Client: The site on Phosphatase NudJ mixes greasy helix surfaces and exposed prolines with a strand edge and charged loops. How does a minibinder cover the nonpolar parts while satisfying the polar groups beside them? These are the sequences.

Target: MFKPHVTVACVVQAEGHFLVVEEEINHRRLWNQPAGHLEADETLIQAAQRELFEETGIRATPQSFLQLHQWIAPDNTPFLRFCFTLDLPERLPTTPHDSDIACCHWLKPEVILQADCLRSPLVAASLVCYQRGQRYPLSLLEAFNWPFPDPA

Starting binder: MIIVFIMYLDGPEDFYKTKRADSEEEILRLLEEKGYDIVYANNIGKSADGSEIIIEVRVRKRKEQ

Computed backbone of the complex, before any changes:
């Protein structure tokens, strides 16, 4: 049975700078947007909020949907990556709560695009997609009501 | 200008090597000259002004007798 991984990510911008998380993987520090797997009993937007908080300490709701990338990783793992956007009025301090995240950076887009430590091509692709001004309303991603109780 | 993400499928590392190139044809040819087969090459995106193109290339070392 074909079961792709479903992940969420968020391009977070403030003052012309973009938020990256730095994760240590196999003795190397790699950069990504705040990102992670969709888990049970949450919507895609809830997953994006949760991963943003877990990896950066920022509590915020993504404002727009940016891009879905269907991608097969080099190890043949299939992914559906739902990338969102968030524009903040100022660069907020970060506090990663995930032990895999070493730190976060607010960086100019050219610094990110010239880096040799991006986790995958999708990190660069999502950033340039954002720079083109692409925005879709969150209502594009309609979630059916779960049979489970609403958390609030 | 092209931002090229290269994955060496037979290599010990699972990390992309990033290079800048002026031509997709040139970087692919150089990889083939170094003894790699191009398993996958794809355009992943381009910059807002269209001046930079992002490509991903996956290569495997060619076996010799």
């Amino acid at each position: 049975m074909f079961k792709p991984h479903v992940t969420v990510a968020c391009v977070v911008q403030a003052e012309g700078h973009f938020l990256v998380v730095e994760e240590e993987i196999n003795h190397r520090r790699l950069w990504n947007q705040p990102a992670g797997h969709l888990e049970a009993d949450e919507t895609l937007i809830q997953a994006a909020q949760r991963e943003l908080f877990e990896e950066t300490g920022i509590r915020a709701t993504p404002q727009s949907f940016l891009q879905l990338h269907q991608w097969i990783a080099p190890d043949n793992t299939p992914f559906l990556r739902f990338c969102f956007t968030l524009d903040l009025p100022e660069r907020l301090p970060t506090t990663p709560h995930d032990s895999d995240i070493a730190c976060c950076h607010w960086l100019k887009p050219e610094v990110i695009l010239q880096a040799d430590c991006l986790r995958s091509p999708l990190v660069a692709a999502s950033l340039v997609c954002y720079q083109r001004g692409q925005r879709y309303p969150l209502s594009l991603l309609e979630a059916f009501n779960w049979p489970f109780p609403d958390p609030a | 200008m092209i931002i090229v993400f290269i994955m060496y499928l037979d290599g010990p590392e699972d990390f992309y090597k990033t290079k800048r190139a002026d031509s997709e044809e040139e970087i692919l040819r150089l990889l083939e000259e170094k003894g790699y087969d191009i398993v996958y090459a794809n355009n992943i995106g381009k910059s807002a002004d269209g001046s930079e193109i992002i490509i991903e290339v996956r290569v495997r070392k060619r076996k010799e007798q």

Consultant: Every structure and outcome here is computed, with no binding measured. The binder starts with four strands and their loops facing the target. Its I3 rests on target L113, while F5 covers target L118, S120, P121 and A124. Binder M7, L9 and Y16 gather around target P74, and R20, K46, E56 and R58 supply hydrogen bonds. Each trial is compared with the reference, meaning the best design so far.

Client: The first trial combines F15→P and Y16→F. What happens?

Consultant: The predicted effect is strongly negative. In this binder loop, F15 ordinarily lies against target R28 and L30, and Y16 against target P74, S120 and P121. The variant has no reliable placement. Proline removes an aromatic ring and constrains the backbone, while phenylalanine lacks tyrosine's hydroxyl; either could matter.

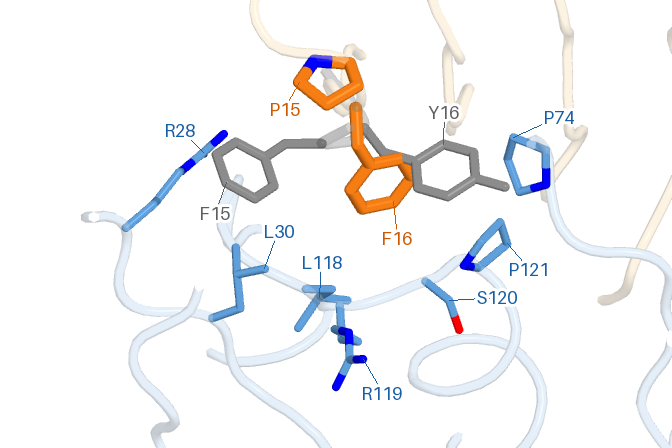
F15→P and Y16→F, overlaid on the earlier pose near target R28, L30, P74 and P121, with old side chains gray, new ones orange and target residues blue. Throughout, dashed lines are the polar contacts of just the one model drawn; a bond that most other predictions lack is treated as absent in the text.

Client: What about K46→A, on the third strand?

Consultant: It scores about level with the reference and is not kept. Binder residue 46 hydrogen-bonds to target R132 through its own backbone, which alanine does too, so the lysine side chain seems dispensable.

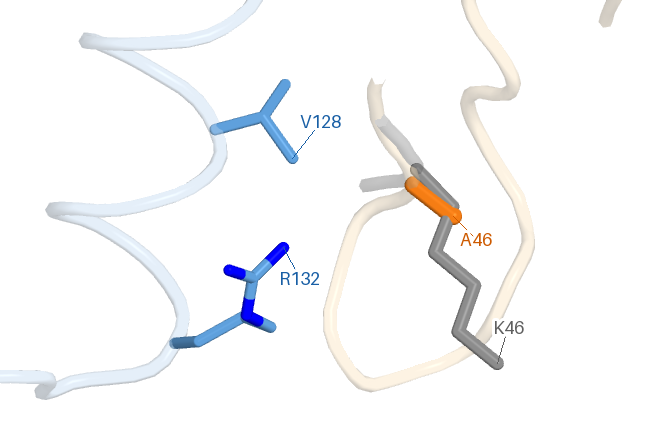
K46→A beside target V128 and R132.

Client: And F15→Q with E56→G?

Consultant: That variant is expected to be a much weaker binder, and its position is uncertain. It gives up the ring against target R28 and L30, plus the fourth-strand carboxylate that hydrogen-bonds to target W71. Glycine may also loosen the strand. The two effects cannot be separated.

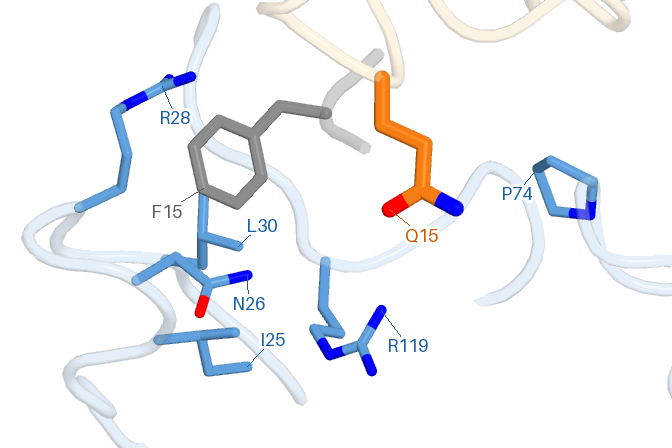
F15→Q near target N26, R28 and L30.

Client: Suppose Y16→W is paired with E52→R.

Consultant: The modelled interaction gets far weaker, with no trustworthy docking. Tryptophan may crowd the space that binder Y16 occupies between target P74 and P121. But binder residue 52, on the fourth strand and only grazing target L113, reverses its charge at the same time.

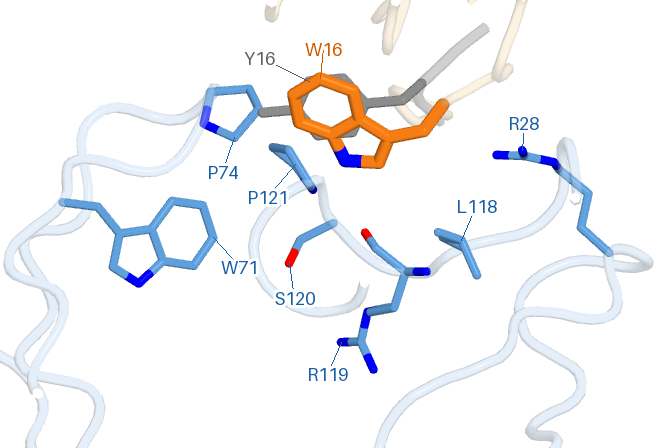
Y16→W near target W71, P74, S120 and P121.

Client: How do M7→E and F15→W fare?

Consultant: Together they are predicted to diminish binding sharply, leaving no convincing arrangement. On the binder's first strand, a charge replaces the methionine covering target P74, and a larger ring replaces the phenylalanine beside target R28. Either could be a poor fit.

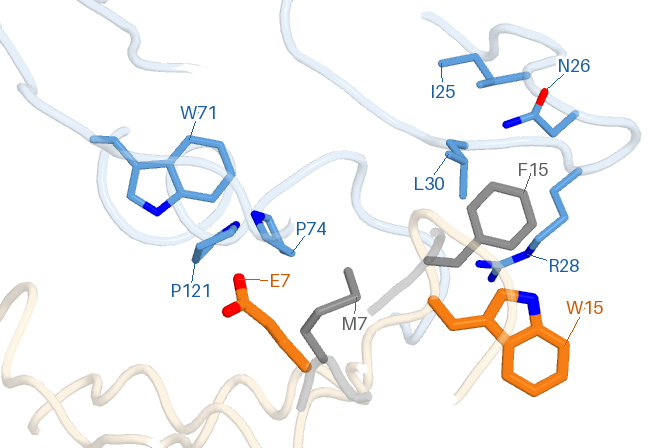
M7→E and F15→W with target R28, L30 and P74.

Client: What comes of G45→A and I54→V?

Consultant: The predicted effect is positive, and this becomes the reference. Binder G45, on the third strand, has no steady contact, whereas alanine reaches target A125 and V128. On the fourth strand, I54 covers those two and target A124, while valine keeps only A124. The pair seems to share out the same nonpolar helix surface differently, though neither mutation can take sole credit. Binder I44 also leaves target P121, and binder A48 leaves target R132.

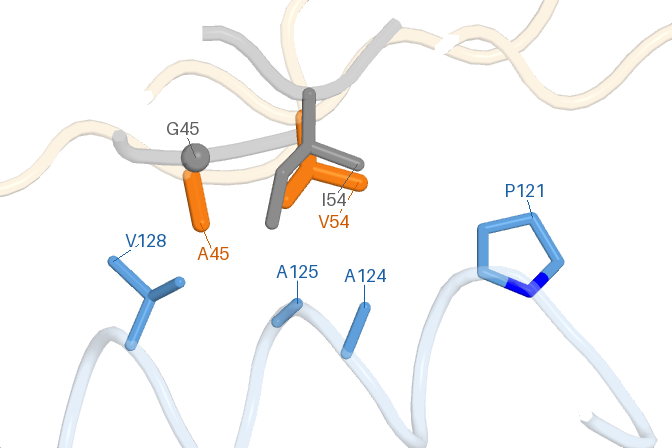
G45→A and I54→V facing target A124, A125 and V128.

Client: What does E52→R do alone?

Consultant: It scores below the reference. The binder's glutamate merely brushes target L113 and Q131, whereas arginine lies against target L113 and V128. Putting a charge on nonpolar side chains may cost more than the contact returns, although the contacts do not establish the cause.

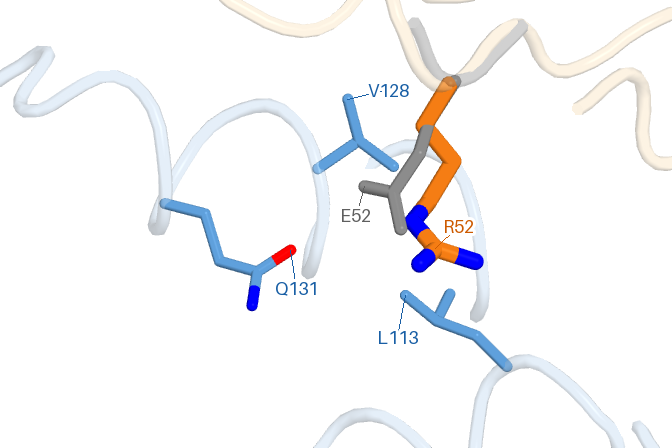
E52→R near target L113, V128 and Q131.

Client: Next, A45→E with E56→Y?

Consultant: A much weaker binder is expected, with no dependable pose. Glutamate brings charge to where binder A45 meets target A125 and V128. Tyrosine puts a bulky ring where binder E56 bonds to target W71 and touches target P121. Both are plausible liabilities.

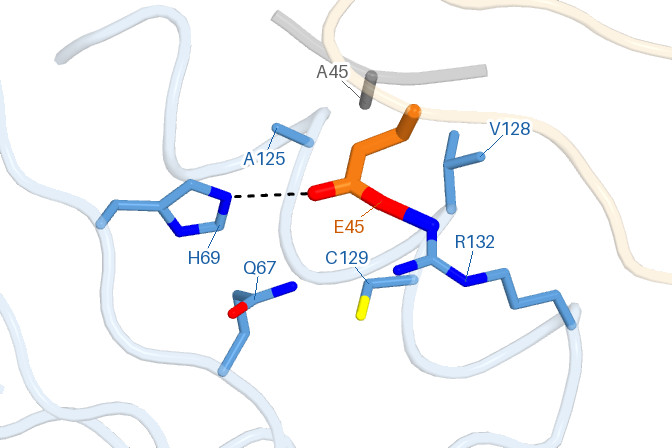
A45→E near target A125, V128 and R132.

Client: And S47→T plus V54→A?

Consultant: The modelled interaction weakens greatly, and the binder's placement becomes unclear. Its loop residue S47 only skims target V128 and R132, while V54 sits on target A124. Alanine may leave a gap there and suits a strand less well, but the added branch at 47 could also contribute.

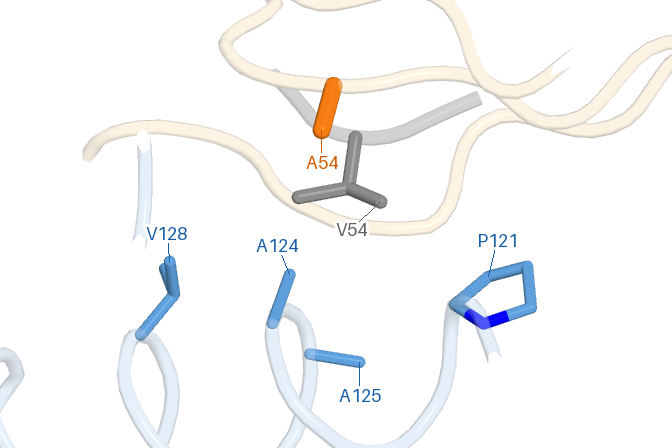
V54→A opposite target A124 and A125.

Client: What about F5→V and R58→V?

Consultant: This pair scores far below the reference, without a credible pose. Valine is probably too short to span the patch from target L118 to A124 under binder F5. Nor can its side chain replace the hydrogen bonds from R58, on the binder's fourth strand, to the backbone of target I72 and A73. Which loss dominates is unresolved.

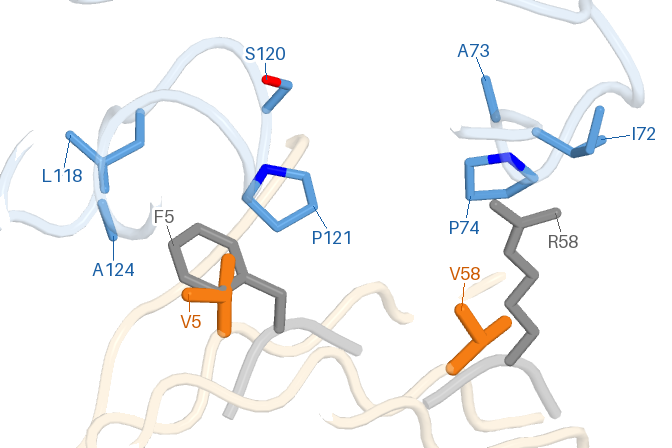
F5→V and R58→V with target I72, A73, L118, P121 and A124.

Client: How does E56→D turn out?

Consultant: It is predicted to boost binding and is carried forward. Aspartate keeps the hydrogen bond to target W71 and the contact with target P121, and binder Y16 now reaches W71 too. My inference is that the shorter acid holds the same bond while letting its surroundings fit more closely.

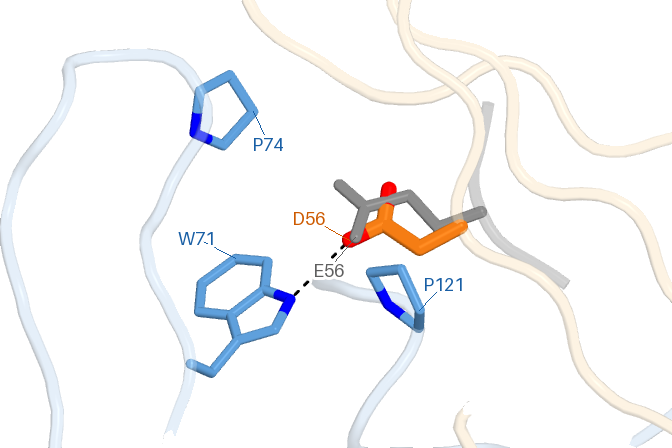
E56→D beside target W71, P74 and P121.

Client: Now K46→I with E52→Y?

Consultant: The predicted effect is heavily negative. Both original binder residues have only glancing contacts. Isoleucine makes the backbone hydrogen bond to target R132, and tyrosine settles on target L113. Binder L9 and A48 also pick up target P74 and R132, respectively. These apparent gains leave the decline unexplained.

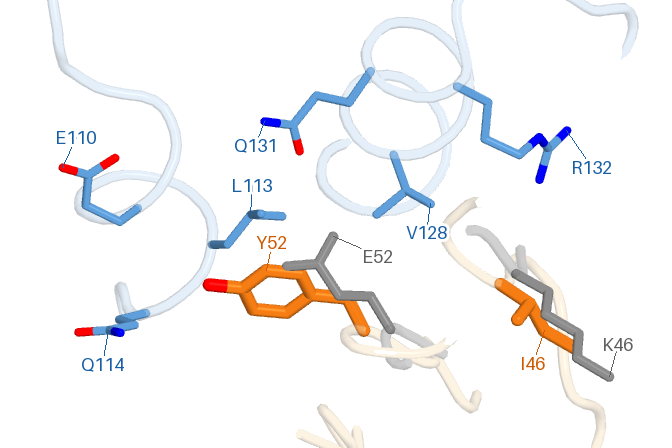
K46→I and E52→Y near target L113, V128 and R132.

Client: And F15→E by itself?

Consultant: The modelled interaction becomes much weaker. Glutamate stays against target R28 and adds a salt bridge, but an exposed ion pair competes with water and may not replace an aromatic face against arginine. The phenylalanine may also support the binder's loop. Its particular shape could matter, since the variants carrying proline, glutamine or tryptophan also fare badly, albeit with second mutations.

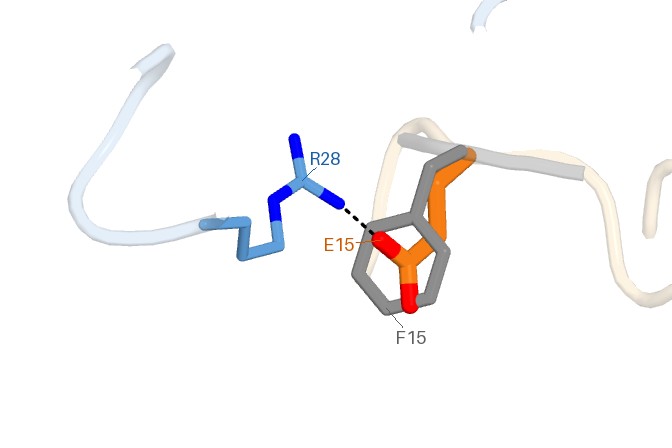
F15→E next to target R28.

Client: What follows from D14→M with K46→A?

Consultant: Predicted binding is essentially unchanged, so the reference stays. Binder loop residue D14 hardly reaches target N26, while methionine lies against target P74 and D75. Alanine again makes the backbone bond to target R132. The added contact brings no evident benefit.

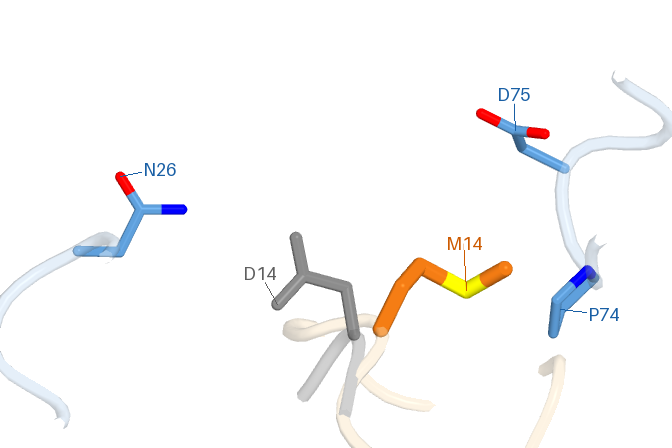
D14→M near target N26, P74 and D75.

Client: What does F5→L give?

Consultant: It scores roughly the same as the reference and is not adopted. Leucine keeps target L118 and P121 but loses S120 and A124. Meanwhile, binder T18 trades packing for a backbone hydrogen bond to target D116, binder I44 gains one to target H69, and binder V54 reaches target A125. Those adjustments may compensate, suggesting that a sizeable aliphatic side chain can serve here.

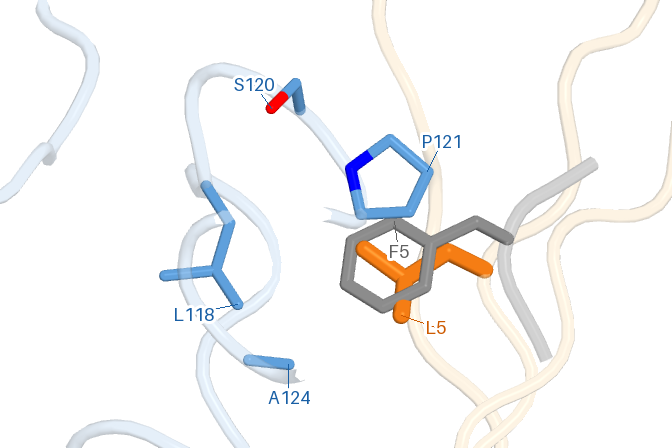
F5→L with target L118, S120, P121 and A124.

Client: And M7→K?

Consultant: This is expected to be a weaker binder. Lysine still touches target P74, and binder A48 gains contact with target R132. Proline's ring offers a charge no partner, so neutral methionine probably suits it better, which also fits the earlier variant carrying glutamate here.

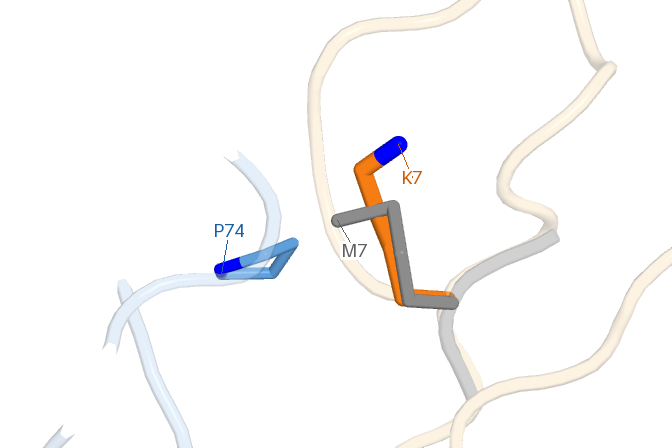
M7→K against target P74.

Client: How about D14→E?

Consultant: The predicted effect is neutral, and the reference holds. The longer acid reaches target N26 and hydrogen-bonds to it, binder A48 touches target R132, and binder K17 is no longer near the like-charged target R28. A bond at the interface's edge may do little more than replace one to water.

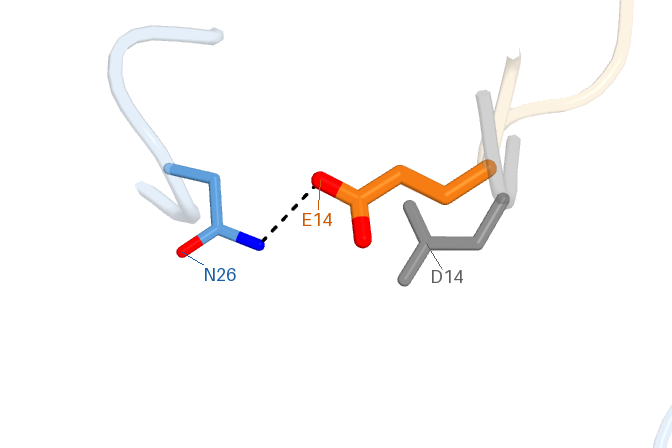
D14→E beside target N26.

Client: What happens with N42→Q and I44→M?

Consultant: The modelled interaction gets stronger, and both are kept. On the binder's third strand, N42 has no lasting contact, but the longer glutamine hydrogen-bonds to the backbone of target Q70. Binder I44 touches target P121 and A125; methionine instead meets W71, P121 and L122, while its backbone bonds to target H69. Binder T18 exchanges packing for a hydrogen bond to target D116, and binder R20 adds a salt bridge to D116 and a bond to the backbone of target A115. Extra reach and flexibility plausibly help, but the mutations' shares are unknown.

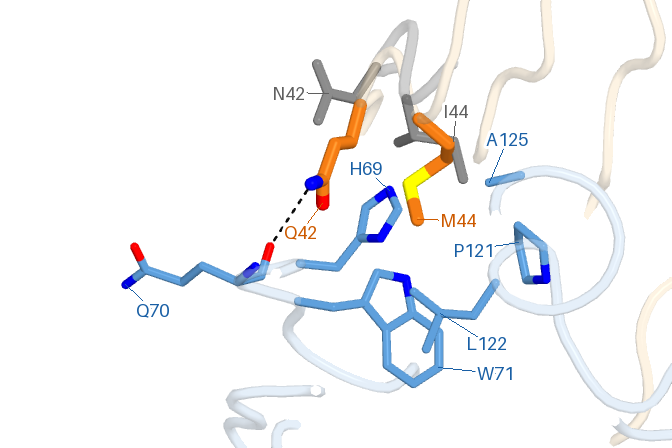
N42→Q and I44→M with target H69, Q70, W71, P121 and L122.

Client: Which design is best overall?

Consultant: The one carrying N42→Q, I44→M, G45→A, I54→V and E56→D. It is expected to be a far stronger binder than the start, and its interface is predicted with confidence.

Final binder: MIIVFIMYLDGPEDFYKTKRADSEEEILRLLEEKGYDIVYAQNMAKSADGSEIVIDVRVRKRKEQ

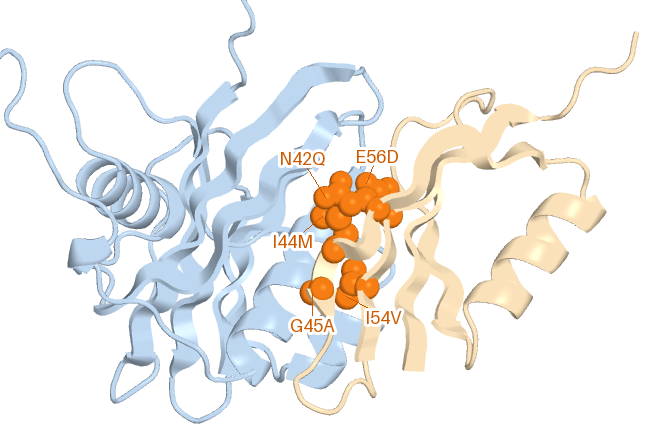
The final complex, with the target pale blue, the binder pale orange and side chains that differ from the start as orange spheres.

Client: So what does this target want from a binder?

Consultant: The predictions favor closely fitted nonpolar cover with well-placed hydrogen bonds around it. That means phenylalanine or leucine at binder position 5 over target L118 and P121, methionine at 7 on target P74, and phenylalanine at 15 against target R28. Alanine at 45 with valine at 54 suits the target helix around A125, and flexible methionine at 44, paired with glutamine at 42, engages the target strand from H69 to W71. A short acid at 56 serves target W71.

Binder Y16 and R58 look worth preserving, though neither is changed alone, and I3, T18 and R20 hold the stretch from target L113 to D116 without being tested. Positions 14 and 46 tolerate some variation. The predictions argue against charge at 7, an acid at 15 and arginine at 52, and against assuming that an extra contact or salt bridge improves binding.